The target, an EF-Tu-like domain protein from Candidatus Curtissbacteria: MITNQKVGTVTHYYDKIQVAVVKLTKGDLKIGDKVEFLDKSGSPFTQTVSSMQIEHANIDIAKSGDEFGLKTEKPVKTNSPITKVA

The starting binder, a nanobody: QVQLVESGGGLVQAGGSLRLSCAASGSIFSIFFIGWYRQAPGKERELVAAILWAGDSTYYADSVKGRFTISRDNAKNTVYLQMNSLKPEDTAVYYCAAYSLRYKKEYWGQGTQVTVSS

The two are predicted to dock like this:
């Protein structure tokens, strides 16, 4: 049974505003989805996707190929995976 | 591709207020967020406040919380920093900077001097 799926990579992190730049490489991601990140120490944590932006606009759905900003609840390790949680 | 022009700096007495403006032009649809930085003589440049272009998320350095407010007027493509209860320690050159996700670049304004006298 597959319960979690890597959907992309955190390519950059803005610590002060707690926004991850995510390159989505598989599937989609919607507001309300649960995702798993690695924090700065490499430990996993889960959060709900509450805010995503591409360029100057909010988005409700990110699709494979998109590079977008995602608001995080904790600092996230750069060059780490983002995993969609079932 | 993005151009930023700061204004509103000057000399003010301690306890006073100033409002800085950062007018954006060019490829403004590529702007992801804008931040205000400051650099005092002999110190490293530090982020003072930031705002996402599309959302309401803001950041404030601990040293300015409760005194400074960042805001934006998207109709004018301008971000503001309202600085209240100014202290001599707020004396610095203030820069606005924008990050463009599309171009993967930071763009910087020329800076505006803020001097707070005791």
């Amino acid at each position: 049974m597959i319960t979690n799926q890597k959907v992309g990579t955190v390519t950059h992190y803005y610590d002060k505003i707690q926004v991850a730049v995510v390159k989505l490489t598989k599937g989609d991601l919607k507001i309300g989805d649960k995702v798993e990140f690695l924090d700065k120490s490499g430990s996993p944590f889960t959060q709900t996707v509450s805010s995503m932006q591409i360029e100057h606009a909010n988005i409700d759905i990110a699709k494979s190929g998109d590079e977008f900003g995602l608001k995080t609840e904790k600092p996230v390790k750069t060059n780490s995976p983002i995993t969609k949680v079932a | 591709q993005v151009q930023l022009v700061e204004s509103g700096g000057g000399l003010v007495q301690a306890g006073g207020s100033l409002r800085l403006s950062c007018a954006a032009s060019g490829s403004i649809f590529s702007i992801f967020f804008i931040g205000w930085y400051r650099q005092a003589p002999g110190k490293e440049r530090e982020l003072v406040a930031a705002i996402l272009w599309a959302g309401d998320s803001t950041y404030y350095a601990d040293s300015v919380k409760g005194r400074f407010t960042i805001s934006r007027d998207n109709a004018k493509n301008t971000v503001y920093l309202q600085m209240n209860s100014l202290k001599p320690e707020d004396t610095a050159v203030y820069y606005c900077a924008a990050y463009s996700l599309r171009y993967k670049k930071e763009y910087w304004g020329q800076g505006t001097q803020v001097t707070v006298s005791s």

The site spans target strands bearing His12, Tyr14, Val19, Val21, Gln53, Glu67, Phe68, Gly69 and Lys71, and loops bearing Lys16, Ile17 and the stretch from Ile54 to Asn58. Numbering runs sequentially along each chain, without an antibody scheme.

Every structure and binding effect here is a computed estimate, and none has been measured. Each variant mutates the nanobody and is compared with the working design, the best one so far.

## CDR2 at 52 and 54

What does Leu52Met+Ala54Thr do? The modelled interaction stays about the same. Leu52 touches target Val19, while flexible methionine also reaches Ile17 and Gln53. Thr54 hydrogen-bonds to target Gln53 but gives up alanine's contact with target His56. Further hydrogen bonds form elsewhere, yet bring no net gain, and the starting design stays.

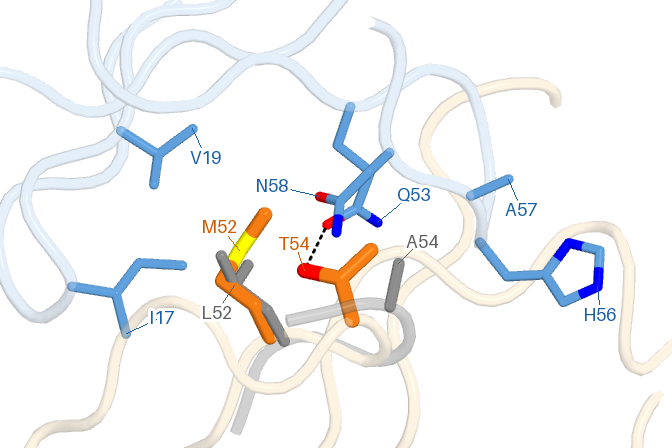
Ala54Thr+Leu52Met near target Val19, Gln53 and Ala57, with old side chains gray, new ones orange and target residues blue. Here and below, any dashes link polar atoms that lie close in one sampled model; only those that persist from model to model count as bonds in the text.

## CDR2 at 55 and 59

How does Gly55Ser+Tyr59Lys fare? The modelled interaction gets weaker, with no reliable placement of the nanobody. Gly55 originally grazes target Asn58, and Tyr59 lies against target Lys16. Putting one lysine beside another may cause repulsion, though losing glycine's backbone freedom could also matter.

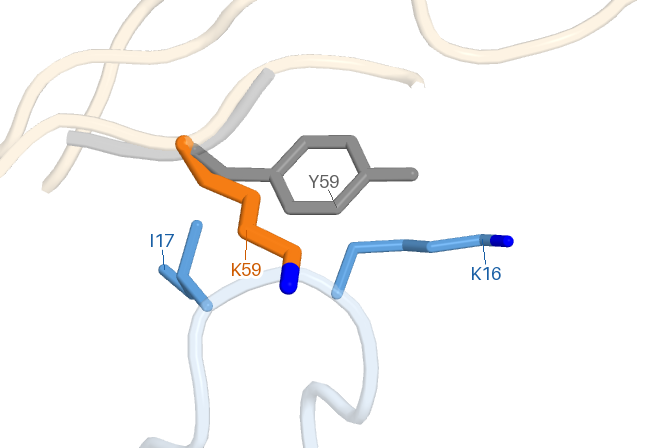
Tyr59Lys beside target Lys16 and Ile17.

## Methionine and histidine in CDR2

And Leu52Met+Gly55His? Predicted strength is essentially unchanged. Met52 keeps leucine's contact with target Val19 and adds Gln53, while His55 reaches target Ser51 and Asn58. Position 55 apparently has room for a side chain, but the pair earns no place in the working design.

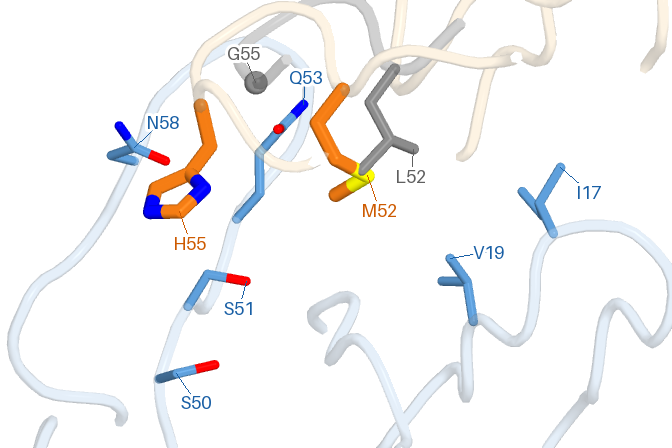
Leu52Met+Gly55His with target Val19, Ser51, Gln53 and Asn58.

## Positions 58 and 99

What comes of Thr58Ile+Tyr99Asp? The modelled interaction gets stronger, and both mutations enter the working design. In CDR3, Tyr99 only rests against target Tyr14, whereas Asp99 also hydrogen-bonds to it. In CDR2, Thr58 has no consistent contact and Ile58 just brushes target Ile17. A carboxylate is a good partner for tyrosine, so the new bond plausibly helps, although neither mutation is tested alone.

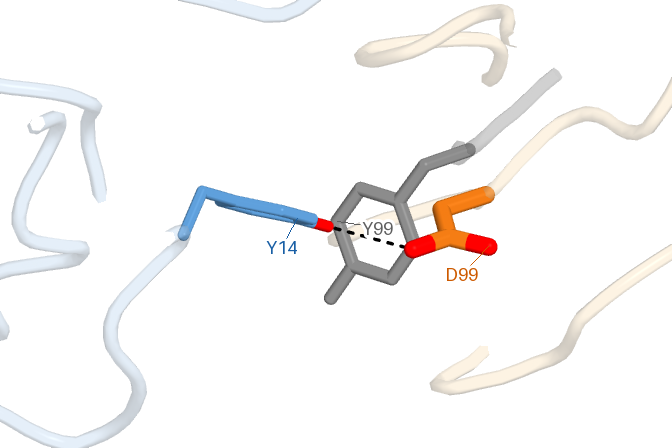
Tyr99Asp next to target Tyr14.

## CDR2 at 53 and 54

What happens with Trp53Arg+Ala54His? The modelled interaction weakens. Trp53 lies against target His56, but Arg53 merely skims target Glu55. His54 keeps alanine's contact with target Ala57 and hydrogen-bonds to the backbone of target His56. The bond may not repay the lost packing, or the two new side chains may suit each other poorly.

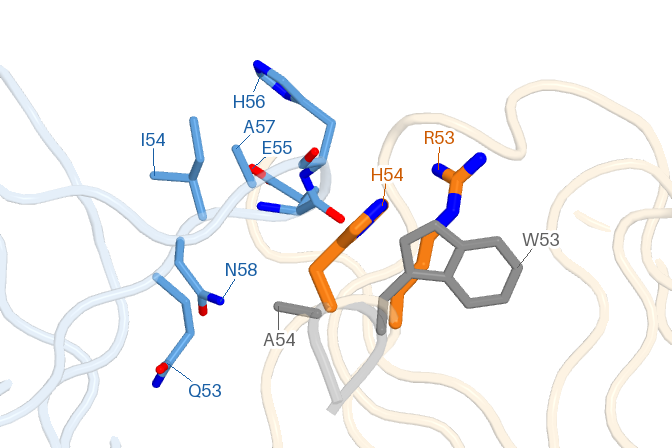
Ala54His+Trp53Arg along target Glu55, His56 and Ala57.

## Positions 54 and 101

Does Ala54His+Leu101Trp change things? The modelled interaction holds roughly level, so neither mutation is kept. In CDR3, Leu101 touches only target Val21, while Trp101 covers His12, Tyr14, Val21 and Glu67. His54 adds contact with target His56. However, binder Trp53 leaves that histidine, Phe32 leaves target Gly69, and Lys104 loses its salt bridge to target Glu67, perhaps cancelling the gains.

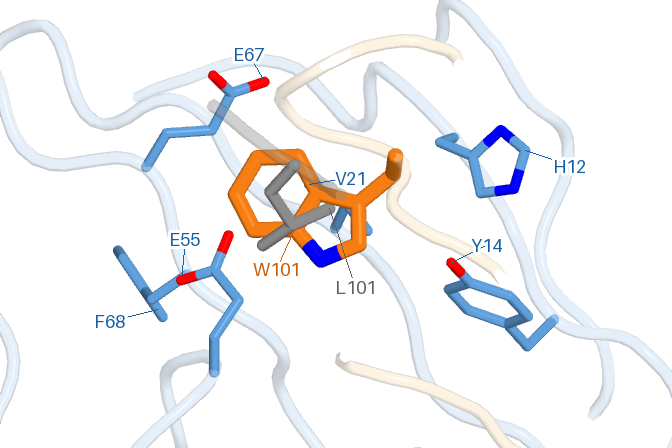
Leu101Trp among target His12, Tyr14, Val21 and Glu67.

## Phenylalanine and serine in CDR2

Where does Leu52Phe+Ala54Ser lead? To a much weaker modelled interaction, with no dependable pose. In the working design, Leu52 fits against target Ile17 and Gln53, and Ala54 against target Ala57. A rigid ring may crowd the leucine's space, but serine's share is unknown.

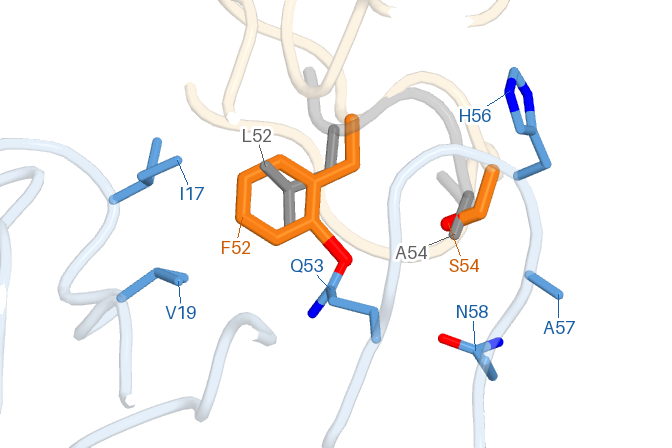
Ala54Ser+Leu52Phe near target Ile17, Gln53 and Ala57.

## Positions 31 and 101

What about Ile31Arg+Leu101Val? Predicted binding weakens sharply, and the nanobody's position becomes uncertain. Ile31, in CDR1, only grazes target Glu55 and His56, while Leu101 meets target Val21. Valine may be too short to preserve that contact, and arginine may disturb CDR1 despite the nearby acid.

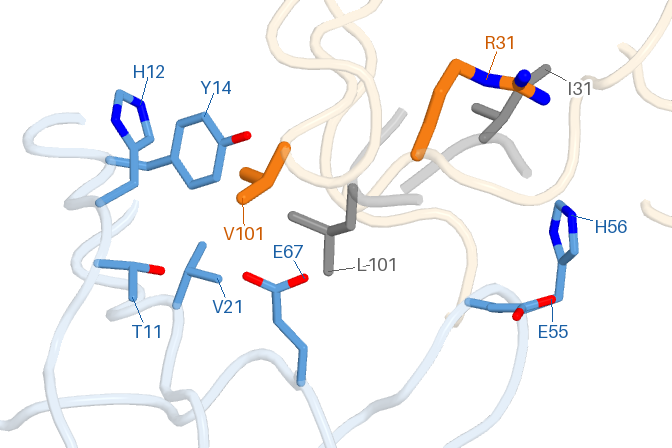
Leu101Val+Ile31Arg with target Val21, Glu55 and His56.

## CDR2 at 52 and 56

How does the model treat Leu52Ser+Asp56His? The modelled interaction gets far weaker, leaving no trustworthy pose. Binder Asp56 has no lasting target contact to lose. Small, polar serine probably cannot replace leucine's packing against target Ile17 and Gln53, though an indirect effect of the histidine remains possible.

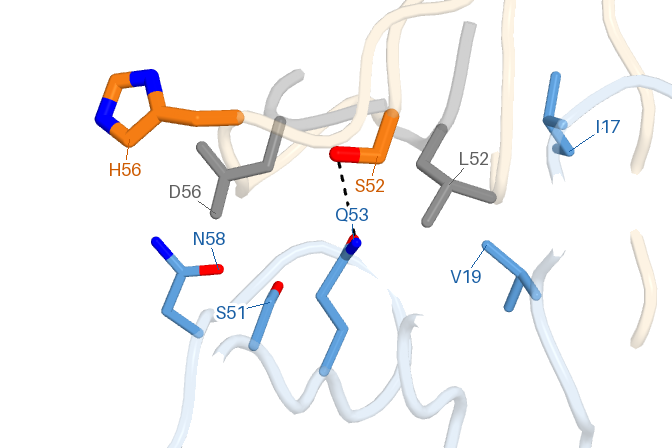
Leu52Ser+Asp56His near target Ile17, Val19, Gln53 and Asn58.

## Rings at 29 and 52

What follows from Phe29Tyr+Leu52Phe? Modelled binding is again much weaker, and no arrangement is convincing. Phe29, in CDR1, normally rests on target His56, and Leu52 on target Ile17 and Gln53. Both variants containing Phe52 lose their pose, which casts suspicion on that ring without clearing Tyr29.

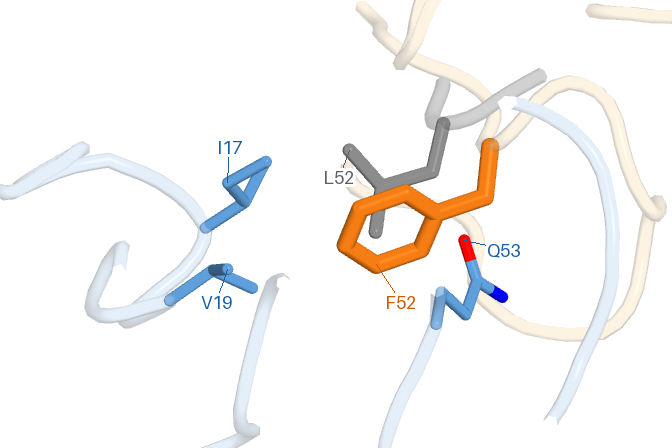
Leu52Phe beside target Ile17, Val19 and Gln53.

## CDR1 at 32 and 33

What is the effect of Phe32Trp+Phe33Trp? The modelled interaction weakens greatly, and the complex cannot be placed with confidence. Phe32 contacts target Tyr14, Val19, Glu55 and Gly69, while Phe33 contacts Tyr14 and Ile17. These central rings may already fill the available space.

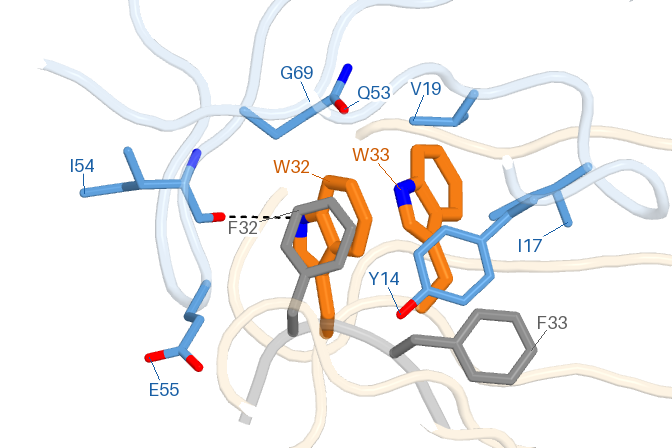
Phe32Trp+Phe33Trp facing target Tyr14, Ile17, Val19 and Gly69.

## Positions 53 and 101

What does Trp53Arg+Leu101Trp give? A much stronger modelled interaction, making this the working design. Trp101 extends leucine's contact with target Val21 to His12, Tyr14 and Glu67, and forms a backbone hydrogen bond with Tyr14. Arg53 lies against target His56, as tryptophan did. Binder Tyr59 gains target Ile17, although Lys104 loses its salt bridge.

The broad indole ring seems well suited to this strand surface. Neither mutation brings a gain when paired with Ala54His, so that histidine may mask a benefit, or these two may need each other.

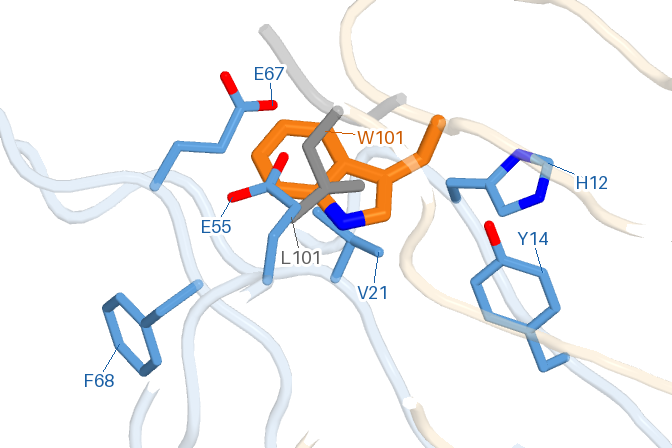
Leu101Trp against target His12, Tyr14, Val21 and Glu67.

## Positions 29 and 57

How does Phe29Arg+Ser57Gly turn out? The modelled interaction becomes far weaker, without a settled pose. Phe29 by now only brushes target Glu55, and Ser57 in CDR2 touches target Ile17. Glycine would remove that side-chain contact and could loosen the loop, while arginine might unsettle CDR1.

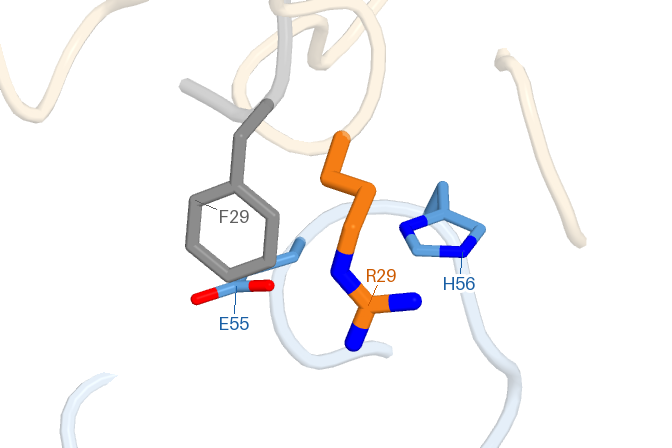
Phe29Arg near target Glu55 and His56.

## Positions 30 and 59

And Ser30Asp+Tyr59Trp? Predicted strength drops steeply, and the docking is unreliable. Ser30 in CDR1 sits at the edge of target Glu55, where aspartate could be repelled. Tyr59 lies against target Lys16 and Ile17, where tryptophan could be too bulky.

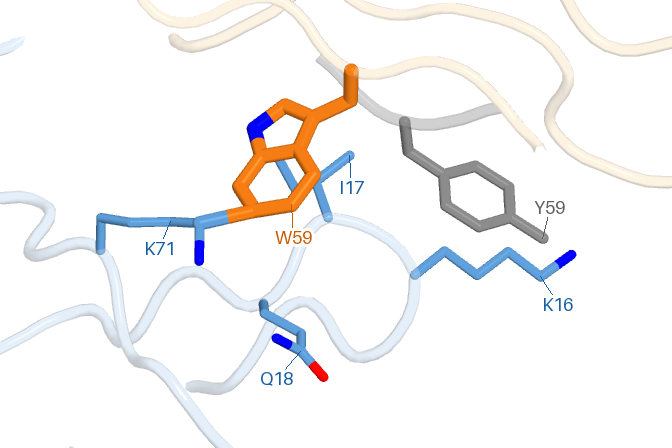
Tyr59Trp by target Lys16 and Ile17.

## CDR3 at 99 and 101

What does Asp99Thr+Trp101Phe bring? The modelled interaction gets much weaker. Thr99 still touches target Tyr14 but lacks aspartate's hydrogen bond. Phe101 gains target Glu55 and Phe68, yet loses His12 and the backbone bond with Tyr14. Several CDR2 contacts also disappear. Losing both bonds to this tyrosine probably costs more than is recovered, even with a new backbone bond between binder Arg102 and target Glu55.

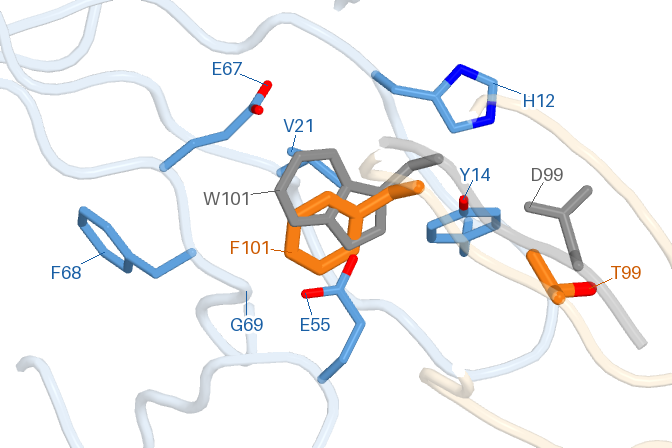
Trp101Phe+Asp99Thr with target His12, Tyr14, Glu55 and Phe68.

## Arginine at 30, phenylalanine at 59

What results from Ser30Arg+Tyr59Phe? A far weaker modelled interaction. Arg30 finds no steady partner, whereas serine grazes target Glu55. Phe59 keeps target Lys16 but loses Ile17. Binder Ser57 also leaves Ile17, and Leu52 leaves target Val19. Tyrosine's hydroxyl may help seat CDR2, though these contacts do not fully explain so large a drop.

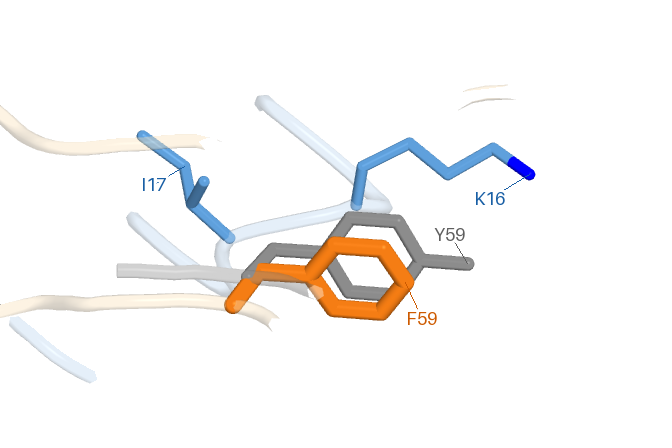
Tyr59Phe alongside target Lys16 and Ile17.

## The resulting design

The best design overall carries Trp53Arg+Thr58Ile+Tyr99Asp+Leu101Trp. Its interface is confidently predicted, and its modelled interaction is much stronger than at the start.

Its sequence: QVQLVESGGGLVQAGGSLRLSCAASGSIFSIFFIGWYRQAPGKERELVAAILRAGDSIYYADSVKGRFTISRDNAKNTVYLQMNSLKPEDTAVYYCAADSWRYKKEYWGQGTQVTVSS

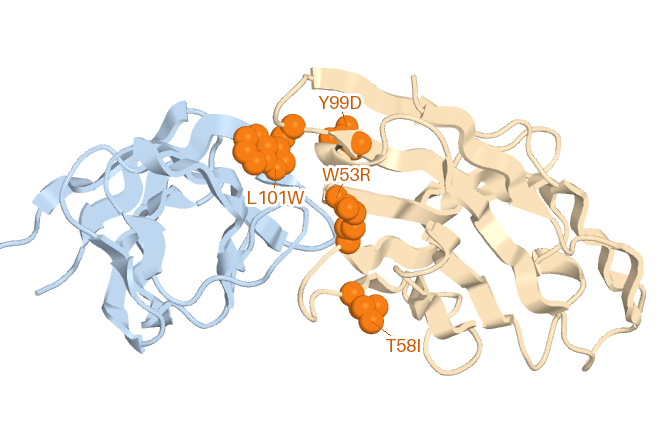
The final complex, with the target pale blue, the binder pale orange and the mutated side chains as orange spheres.

## What this target wants

The predictions favor a binder built around target Tyr14. In CDR3, that means a hydrogen-bonding aspartate at 99 and a broad tryptophan at 101 that also covers target His12, Val21 and Glu67. The phenylalanines at binder 32 and 33 cover the neighbouring hydrophobic surface, including target Ile17 and Val19.

In CDR2, the favored side chains are a medium aliphatic one at 52, leucine or possibly methionine, and tyrosine at 59 against target Lys16 and Ile17. Binder Arg53 and Ala54 meet target His56, and Ile58 accompanies Asp99. At the rim, binder Arg102 forms a salt bridge with target Glu55, while the one from Lys104 appears dispensable.

The predictions discourage larger rings at binder 32 and 33, phenylalanine or serine at 52, replacing Tyr59, shrinking 101, and adding charges at 29 to 31. Because every mutation comes in a pair, these preferences are inferences, and extra contacts alone do not ensure stronger predicted binding.